# Designing a minibinder against a cyanobacterial PEP-CTERM protein

The target is a PEP-CTERM protein-sorting domain-containing protein from Cyanophyceae.

Target sequence: MKNLALLSAIALTTTSGLVFGTMQTASALTWNWNYSGTGIEAIGTFTTDNTSDDLGFYQILGITGTRNGETITGLQPVGTPIPGNEPFNVDNLISLNTQQLTGDGFGYSTSGGNYSSPFFANFLPTPNYLEVFSVPPLIPGFENLGTEDSELPISFSASIITVPEPTSILSLFALATVCVPSALKRNKPSKLTDKKLEKVS

Starting binder sequence: QSPVNMEGLTRAEKEELNGIVRLEYRAIRAAFEAEYEPLKAEYLELMELKEKGEITEEQQARLEEVIAQMVALPKAKKAQVKGIGQ

In silico complex, binder last:
């Protein structure tokens, strides 16, 4: 009955561990995102920098996931439109604000040769998220011309993946255990040596 | 971003113009879809006949005409979208 909660916790832990470990040197954040609508199911991760702009937006630098069973194959470059959605460029920005996407939104390609661009549509009578989904023409040699197949309402949500910081916890424990033995051995008779090593002013 | 120059505008003015541009674009897209979807359906029918070896010379000529239109329409849409706000 509640087996999905257990599986979700395991999957999140595994995914977070792998993604977090690979980005250790880059000072990056990983986000979970998902959206759904009529005939639309998409889920994945973002990688962003760890610094937001003055309005609370982070730059999306990478994307993974699936849409309707198709694998996401790439992030749309900032300042370009997905094929078929000209001239509406993506900004690839994400926030924790109530409006998580801008009016430009983000974009991606899929393994089916299609394109998607979720964004916040302020022009609707009740402002809401929309997805533009573009499918290229079926004609051989013109697959990259892209067309707009839909622009449909979606429910979009994203959150930063939070994990325990084991290094911080281990560092505190390590300091506590090391300090106790070191304090008992404060008779570093090489105190003269230790003082030289410890601080030279 | 929008094809309309938004420099020097307040946030409220930018939002209003962006909404107008989006609404014009939606009208262009609806007209495109109304014209493209019947061509796509005809393309798929004629290609099925061709794969079965059942396509006539007249149908082959129509297929080539449909292909030419399906290539031209996305390009015409791109040109029309560039004219938004003109």
């Amino acid at each position: 009955m509640k087996n999905l909660a257990l599986l979700s916790a395991i999957a999140l832990t595994t995914t977070s561990g792998l993604v977090f470990g690979t980005m250790q040197t880059a000072s990056a954040l990983t986000w979970n995102w998902n959206y759904s609508g009529t005939g639309i199911e998409a889920i994945g991760t973002f990688t962003t920098d760890n610094t937001s702009d003055d309005l609370g937006f982070y730059q999306i630098l990478g994307i993974t996931g699936t849409r309707n069973g198709e694998t996401i194959t790439g992030l749309q470059p900032v300042g370009t439109p997905i094929p078929g959605n000209e001239p509406f460029n993506v900004d690839n920005l994400i926030s924790l604000n109530t409006q998580q996407l801008t009016g430009d939104g983000f974009g991606y390609s899929t393994s089916g040769g299609n394109y998607s661009s979720p964004f916040f549509a302020n022009f609707l009578p009740t402002p809401n998220y929309l997805e533009v989904f573009s499918v290229p023409p079926l004609i051989p040699g013109f697959e990259n011309l892209g067309t707009e197949d839909s622009e449909l309402p979606i429910s979009f949500s994203a959150s930063i993946i939070t994990v325990p910081e084991p290094t911080s916890i281990l560092s505190l424990f390590a300091l506590a255990t090391v300090c106790v033995p070191s304090a008992l051995k404060r008779n570093k008779p090489s105190k003269l040596t230790d003082k030289k090593l410890e601080k030279v002013s | 971003q929008s094809p309309v120059n938004m420099e020097g505008l307040t946030r409220a003015e930018k939002e209003e113009l962006n909404g107008i541009v989006r609404l014009e674009y939606r009208a262009i897209r609806a007209a495109f879809e109304a014209e493209y979807e019947p061509l796509k359906a005809e393309y798929l029918e004629l290609m099925e006949l061709k794969e079965k070896g059942e396509i006539t010379e007249e149908q082959q000529a129509r297929l080539e005409e449909v292909i030419a239109q399906m290539v031209a329409l996305p390009k015409a849409k791109k040109a029309q979208v560039k004219g938004i706000g003109q």

All structures and outcomes here are model predictions, and none has been tested experimentally.

## Round 1: Arg22 to Tyr

Arg22, in the binder's first helix, rests against the target's Phe88, Phe119 and Phe123 and hydrogen-bonds to its Gly103 backbone. What verdict describes the predicted effect of tyrosine on binding?

Result: Decline, and a large one. The model cannot place the variant with confidence. A rigid ring probably cannot copy arginine's combination of a flexible stem and a hydrogen-bonding tip.

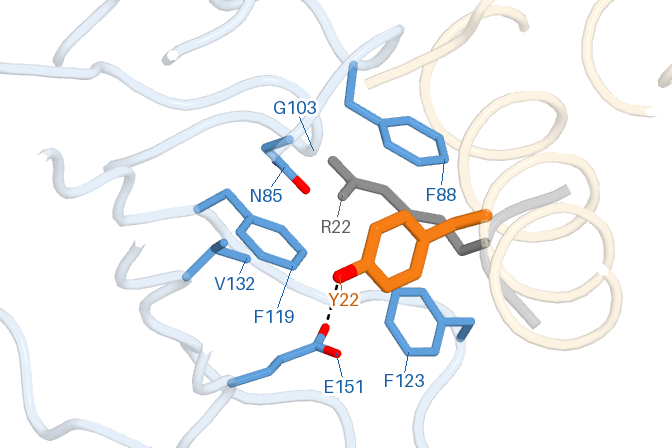
Arg22 to Tyr near the target's Phe88, Phe119 and Phe123, with the old side chain gray, the new one orange and target residues blue. The close-ups each come from a single predicted structure, whose polar contacts are dashed; some don't hold up in repeat predictions, and the text doesn't count them.

## Round 2: Tyr43 to Ile

The binder's Tyr43, in the first helix, has no stable contact with the target. Should the isoleucine variant be considered a predicted gain in binding?

Result: No, it is predicted to lose binding, and its placement is uncertain. The contacts do not explain why. The starting design remains the current lead.

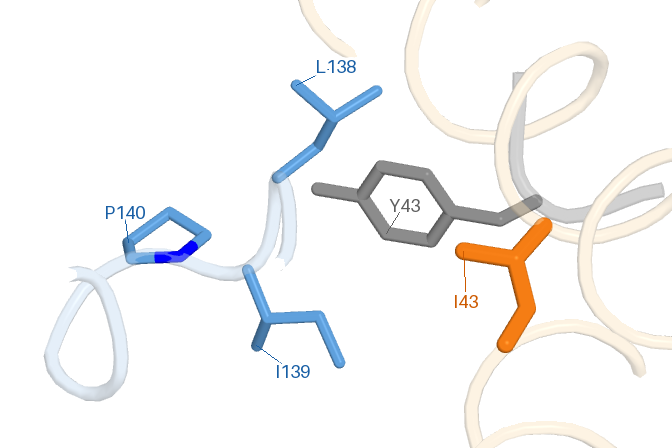
Tyr43 to Ile, overlaid on the earlier pose, near the target's Leu138, Ile139 and Pro140.

## Round 3: Pro74 to Leu

Pro74, in the binder's second helix, makes no lasting target contact. With leucine here, would modelled binding get stronger?

Result: Yes, it is predicted to get much stronger, and the variant becomes the current lead. Leu74 nestles against the target's Pro137 and Leu145. The binder's Arg29 also gains a salt bridge to target Asp149, and its Tyr36 a hydrogen bond to target Glu148. Leucine likely covers a hydrophobic patch while removing a proline that strains the helix.

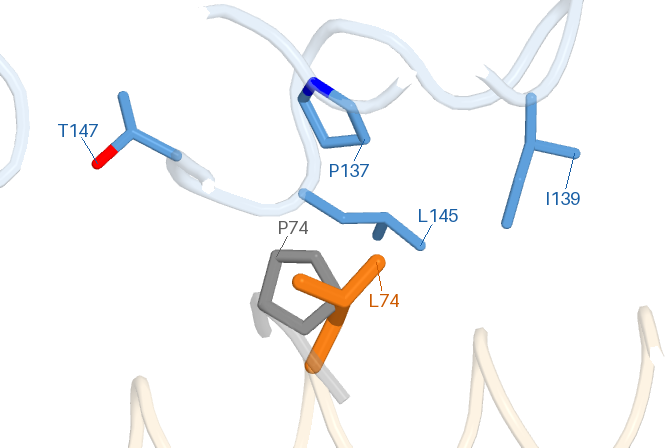
Pro74 to Leu, with the old binder overlaid on the new pose, near the target's Pro137 and Leu145.

## Round 4: Tyr43 to Ile, Leu74 to Ile and Lys75 to Gln

In the current lead, Tyr43 lies against the target's Leu138, while Leu74 and Lys75 share its Leu145 and Leu74 also meets its Pro137. What do these substitutions together do to predicted binding?

Result: Decline. Ile43 and Gln75 have no stable contacts, and Ile74 only grazes Leu145. The bonds gained by the binder's Arg29 and Tyr36 disappear. Poorer hydrophobic coverage is a plausible cause, but no single substitution can be blamed.

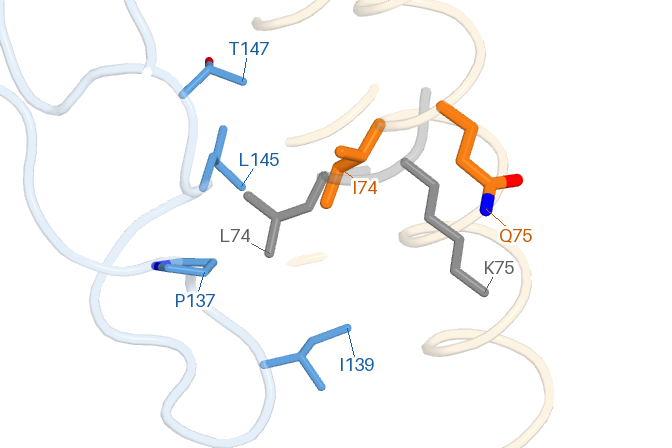
Leu74 to Ile and Lys75 to Gln near the target's Pro137 and Leu145.

## Round 5: Leu44 to Met

The binder's Leu44, in the first helix, touches the target's Leu138. Does methionine count as a predicted gain in binding?

Result: No, predicted binding is neutral, so leucine stays. Met44 touches the same residue, suggesting that either hydrophobic side chain serves.

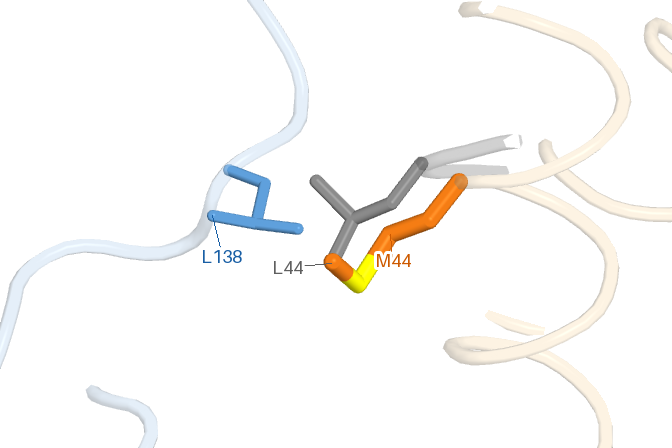
Leu44 to Met beside the target's Leu138.

## Round 6: Glu33 to Ser

Glu33, in the binder's first helix, only brushes the target's Asp149. If the binder carried serine, would its predicted binding strengthen?

Result: No, it is expected to stay about the same, and Glu33 is retained. Ser33 makes no stable contact. The binder's Arg29 gains contacts while its Val21 and Arg26 lose some, and position 33 itself seems to contribute little.

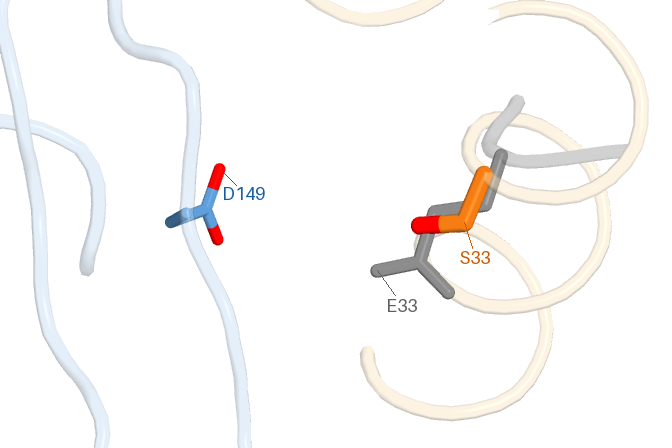
Glu33 to Ser near the target's Asp149.

## Round 7: Glu15 to Ala

The binder's Glu15, early in the first helix, leans on the target's Thr102 and hydrogen-bonds to its Gly103 backbone. What verdict sums up alanine's predicted effect on binding?

Result: None. Ala15 gives up both contacts and just skims the target's Asn122, so glutamate apparently offers little net benefit. The current lead is unchanged.

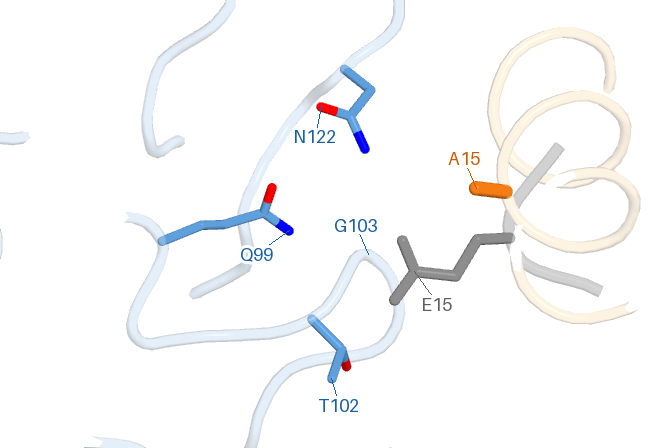
Glu15 to Ala near the target's Thr102, Gly103 and Asn122.

## Round 8: Glu15 to Asp

The same Glu15, contacting the target's Thr102 and Gly103, is shortened by one carbon. Is this a gain-of-binding variant in the model?

Result: Yes, it is predicted to gain binding and becomes the current lead. Asp15 keeps the Gly103 hydrogen bond but leaves Thr102. The binder's Arg11 now touches Thr102 and forms a salt bridge with target Asp91. The shorter acid may make room for Arg11, though room alone cannot be the explanation, since alanine brings no gain.

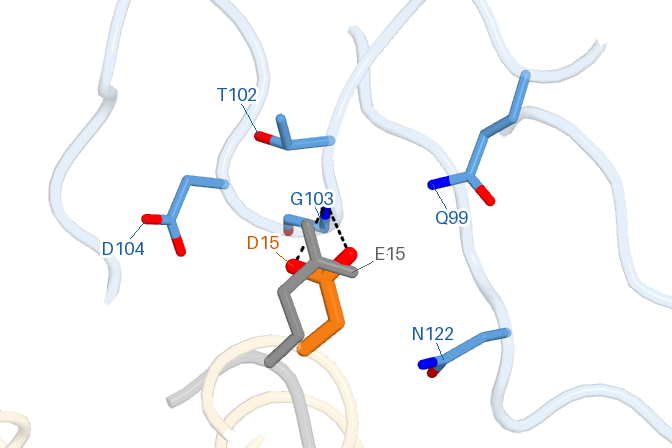
Glu15 to Asp near the target's Thr102, Gly103 and Asp104.

## Round 9: Gly19 to Lys

Gly19, in the binder's first helix, makes only glancing contact with the target's Phe123. Would lysine make predicted binding stronger?

Result: No, it is predicted to weaken instead, and glycine stays. Lys19 does reach Phe123, but the binder's Arg11 loses target Asp53, Leu55 and Asp91. The added bulk may nudge this end of the helix out of place.

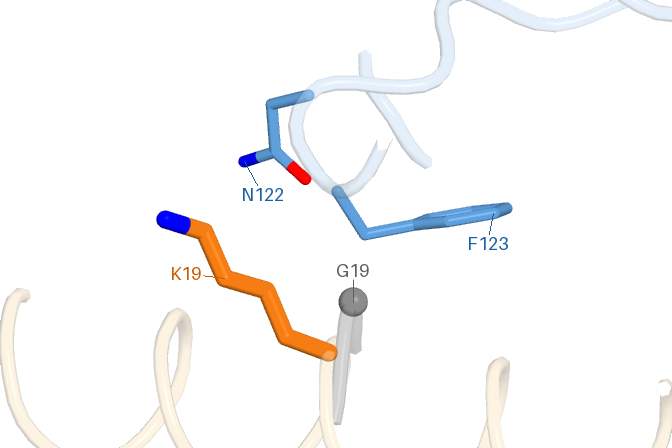
Gly19 to Lys near the target's Asn122 and Phe123.

## Round 10: Lys77 to Glu

Lys77, in the binder's second helix, forms a salt bridge with the target's Asp149 and a hydrogen bond to its Thr147 backbone. How does glutamate affect modelled binding?

Result: Decline, by a wide margin. Glu77 holds neither contact. An acid cannot donate that hydrogen bond and is probably repelled by Asp149, so Lys77 stays.

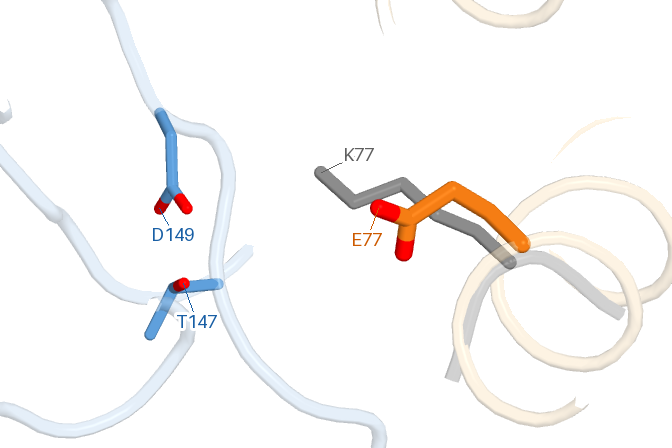
Lys77 to Glu near the target's Thr147 and Asp149.

## Round 11: Arg22 to Gln

The binder's Arg22 still sits among the target's Phe88, Phe119 and Phe123, bonded to its Gly103 backbone. Should glutamine be considered a predicted gain?

Result: No, it is predicted to lose a great deal of binding and is dropped. Gln22 keeps Phe88 and Phe123 but misses Phe119 and Gly103. It is polar, yet probably too short, and lacks the positive charge that aromatic rings attract.

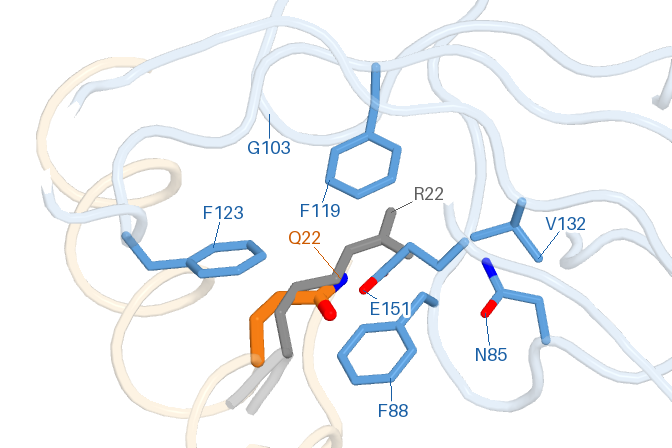
Arg22 to Gln near the target's Phe88, Gly103, Phe119 and Phe123.

## Round 12: Arg11 to Asp

Arg11, at the start of the binder's first helix, pairs with the target's Asp53 and Asp91 and lies along its Leu55, Phe57 and Thr102. With aspartate here, would binding be expected to strengthen?

Result: No, it is expected to weaken sharply, so Arg11 stays. Asp11 has no stable contact, and the binder's Asp15 and Asn18 lose their hydrogen bonds to the target. A short acid likely fails both to cover the hydrophobic surface and to complement the nearby negative charges.

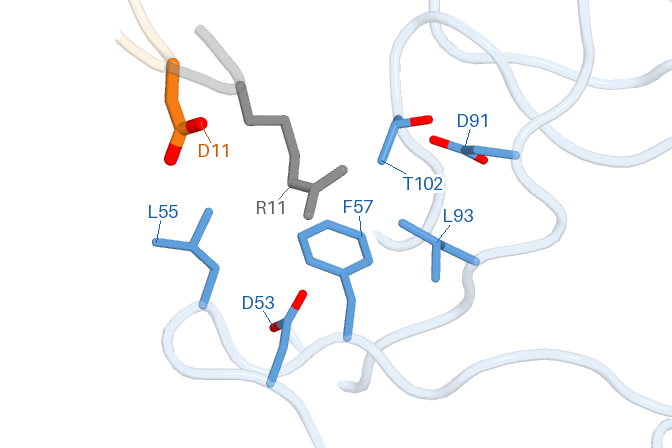
Arg11 to Asp near the target's Asp53, Leu55, Phe57 and Asp91.

## Round 13: Arg29 to Trp

The binder's Arg29, midway along the first helix, forms salt bridges with the target's Asp149 and Glu151. Which word describes tryptophan's predicted effect on binding?

Result: Decline, a steep one, and the current lead stands. Trp29 rests on Asp149 without either salt bridge, and the binder's Leu74 slips off target Pro137. This acidic strand appears to want positive charge more than bulk.

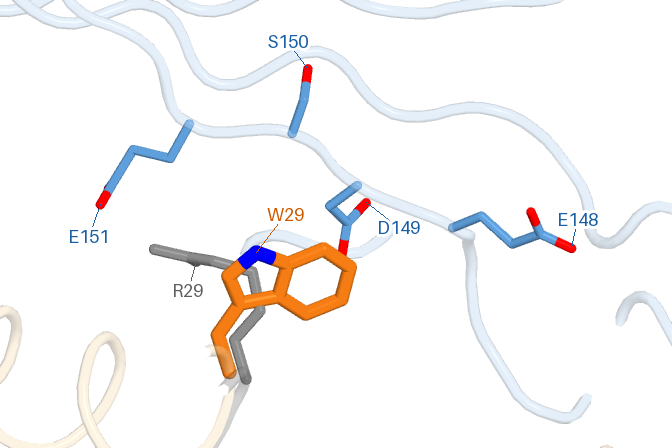
Arg29 to Trp near the target's Asp149 and Glu151.

## Round 14: Asp15 to Asn, Glu16 to Lys and Arg26 to Leu

In the binder's first helix, Asp15 bonds to the target's Gly103 backbone, Glu16 has no stable contact, and Arg26 touches the target's Phe123 and forms a salt bridge with its Glu151. Is the combined variant a predicted gain in binding?

Result: No, the predicted loss is large, and none of these substitutions is kept. Asn15 and Lys16 have no stable contacts. Leu26 touches the target's Phe123, Leu130 and Glu151 but cannot form a salt bridge. The lost polar bonds may outweigh the extra packing, although the substitutions cannot be judged separately.

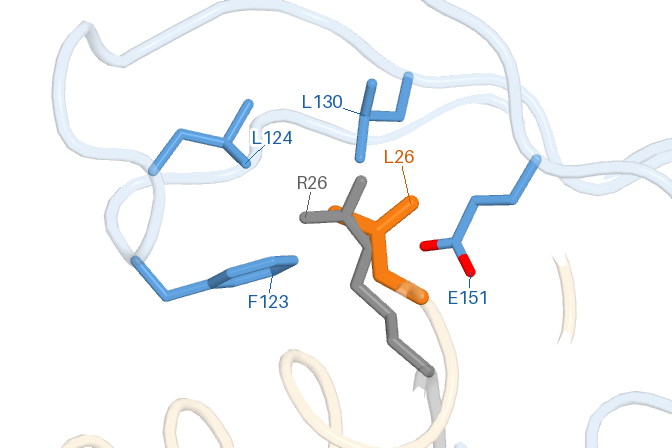
Arg26 to Leu near the target's Phe123, Leu130 and Glu151.

## Round 15: Tyr25 to Lys

Tyr25, in the binder's first helix, sits against the target's Phe88 and hydrogen-bonds to its Asp149 and its Gly84 backbone. Would lysine give stronger modelled binding?

Result: Yes, it is predicted to get stronger, making this the current lead. Lys25 gives up Asp149, keeps Phe88 and Gly84, and both lies along target Glu86 and bonds to its backbone. The binder's Arg22 gains a hydrogen bond to target Asn85. A flexible amine probably suits this loop's backbone oxygens, enough to offset the binder's Asp15 approaching the like-charged target Asp104 and its Arg11 losing target Asp91.

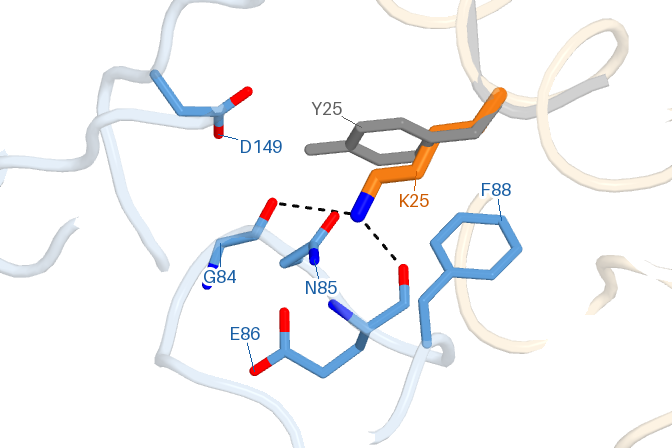
Tyr25 to Lys near the target's Gly84, Glu86 and Phe88.

## Round 16: Arg11 to His

The binder's Arg11 now pairs with the target's Asp53 and covers its Leu55, Phe57 and Thr102. What is histidine's predicted effect on binding?

Result: None, and arginine is retained. His11 covers the same residues and hydrogen-bonds to Asp53. Packing plus a polar bond seems sufficient without a full positive charge.

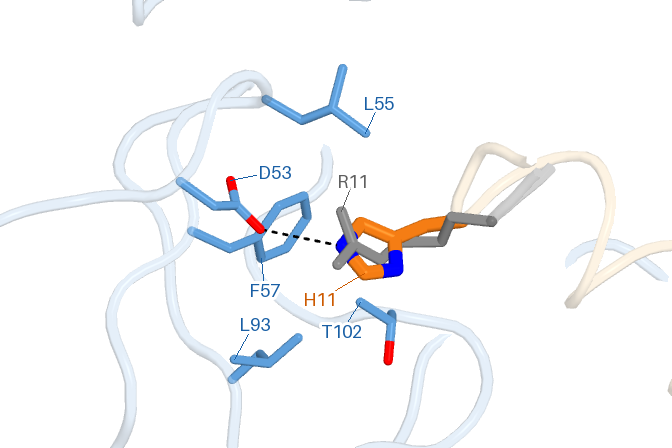
Arg11 to His near the target's Asp53, Leu55, Phe57 and Thr102.

## Round 17: Arg22 to Ile

The binder's Arg22 contacts the target's Phe88, Phe119 and Phe123 and bonds to its Asn85 and Gly103. Should isoleucine be considered a predicted gain?

Result: No, it is predicted to lose binding heavily, and Arg22 stays. Ile22 touches the same phenylalanines but makes neither hydrogen bond. Together with tyrosine and glutamine, this suggests that the site needs arginine's reach and charged tip as well as packing.

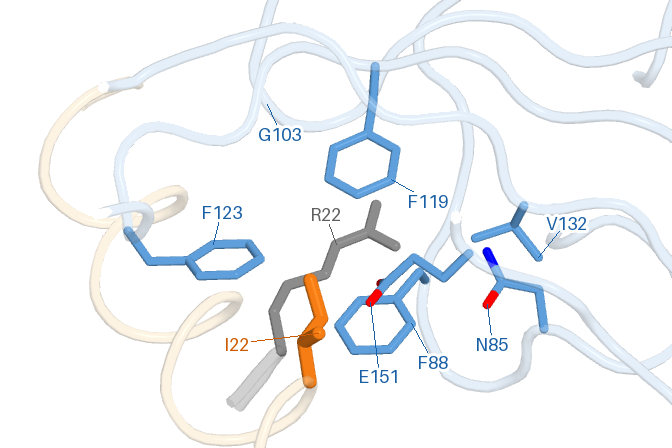
Arg22 to Ile near the target's Asn85, Phe88, Gly103, Phe119 and Phe123.

## Round 18: Val21 to Glu, Lys77 to Arg and Val81 to Ile

Val21, in the binder's first helix, touches the target's Phe88. In the second helix, Lys77 bonds to the target's Thr147 backbone and Asp149, and Val81 touches its Glu86. With all three substitutions, would predicted binding get stronger?

Result: Yes, it is predicted to strengthen, and all three are carried forward. Each new residue keeps its predecessor's partners. The binder's Asp15 no longer crowds target Asp104, while its Val71 loses target Leu145. Relief of that repulsion may help, but the contacts do not clearly explain the gain, and no substitution can be credited alone.

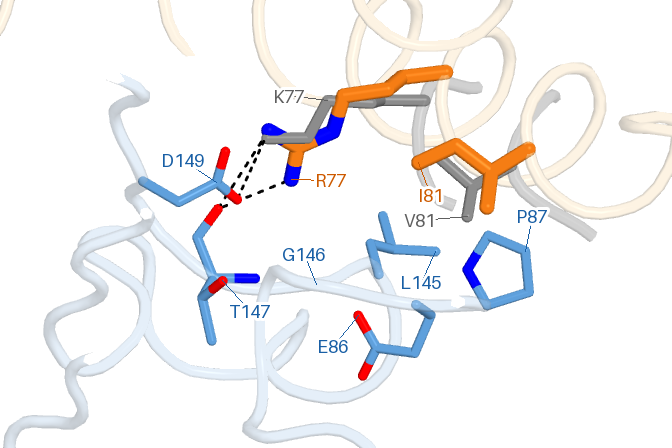
Lys77 to Arg and Val81 to Ile near the target's Glu86, Thr147 and Asp149.

## The final design

The best design is the round 18 variant, which differs from the start at Asp15, Glu21, Lys25, Leu74, Arg77 and Ile81. It is predicted to bind far better than the starting binder, with a confidently modelled interface.

Final binder sequence: QSPVNMEGLTRAEKDELNGIERLEKRAIRAAFEAEYEPLKAEYLELMELKEKGEITEEQQARLEEVIAQMVALLKARKAQIKGIGQ

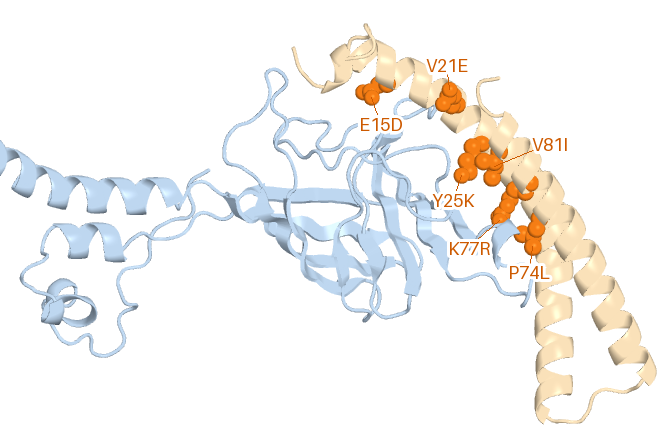
The final complex, with the target pale blue, the binder pale orange and side chains that differ from the start as orange spheres.

## What this target wants from a binder

The predictions favor long, basic side chains at the center of the interface. The binder's Arg22 tolerates none of the replacements tried, probably because it both fits among the target's phenylalanines and bonds to Asn85 and Gly103. Lysine at binder position 25 suits the target's loop from Gly84 to Phe88. The binder's Arg26, Arg29 and Arg77 pair with the target's acidic Asp149 and Glu151, and Lys40 pairs with its Glu148.

Hydrophobic coverage is favored over the target's Leu138, Ile139, Phe142 and Leu145. The binder supplies it with Leu74, along with Tyr43, leucine or methionine at 44, Ile67, Met70 and Val71. At the start of the first helix, binder position 11 needs to cover target Leu55 and Phe57 and bond to Asp53, as arginine or histidine can. Aspartate is preferred at 15, although it holds no stable contact in the final model.

The predictions argue against acids at binder positions 11 and 77, tryptophan at 29, proline at 74 and lysine in place of Gly19. On this target, packing alone appears to be a poor trade for a well-placed salt bridge or hydrogen bond.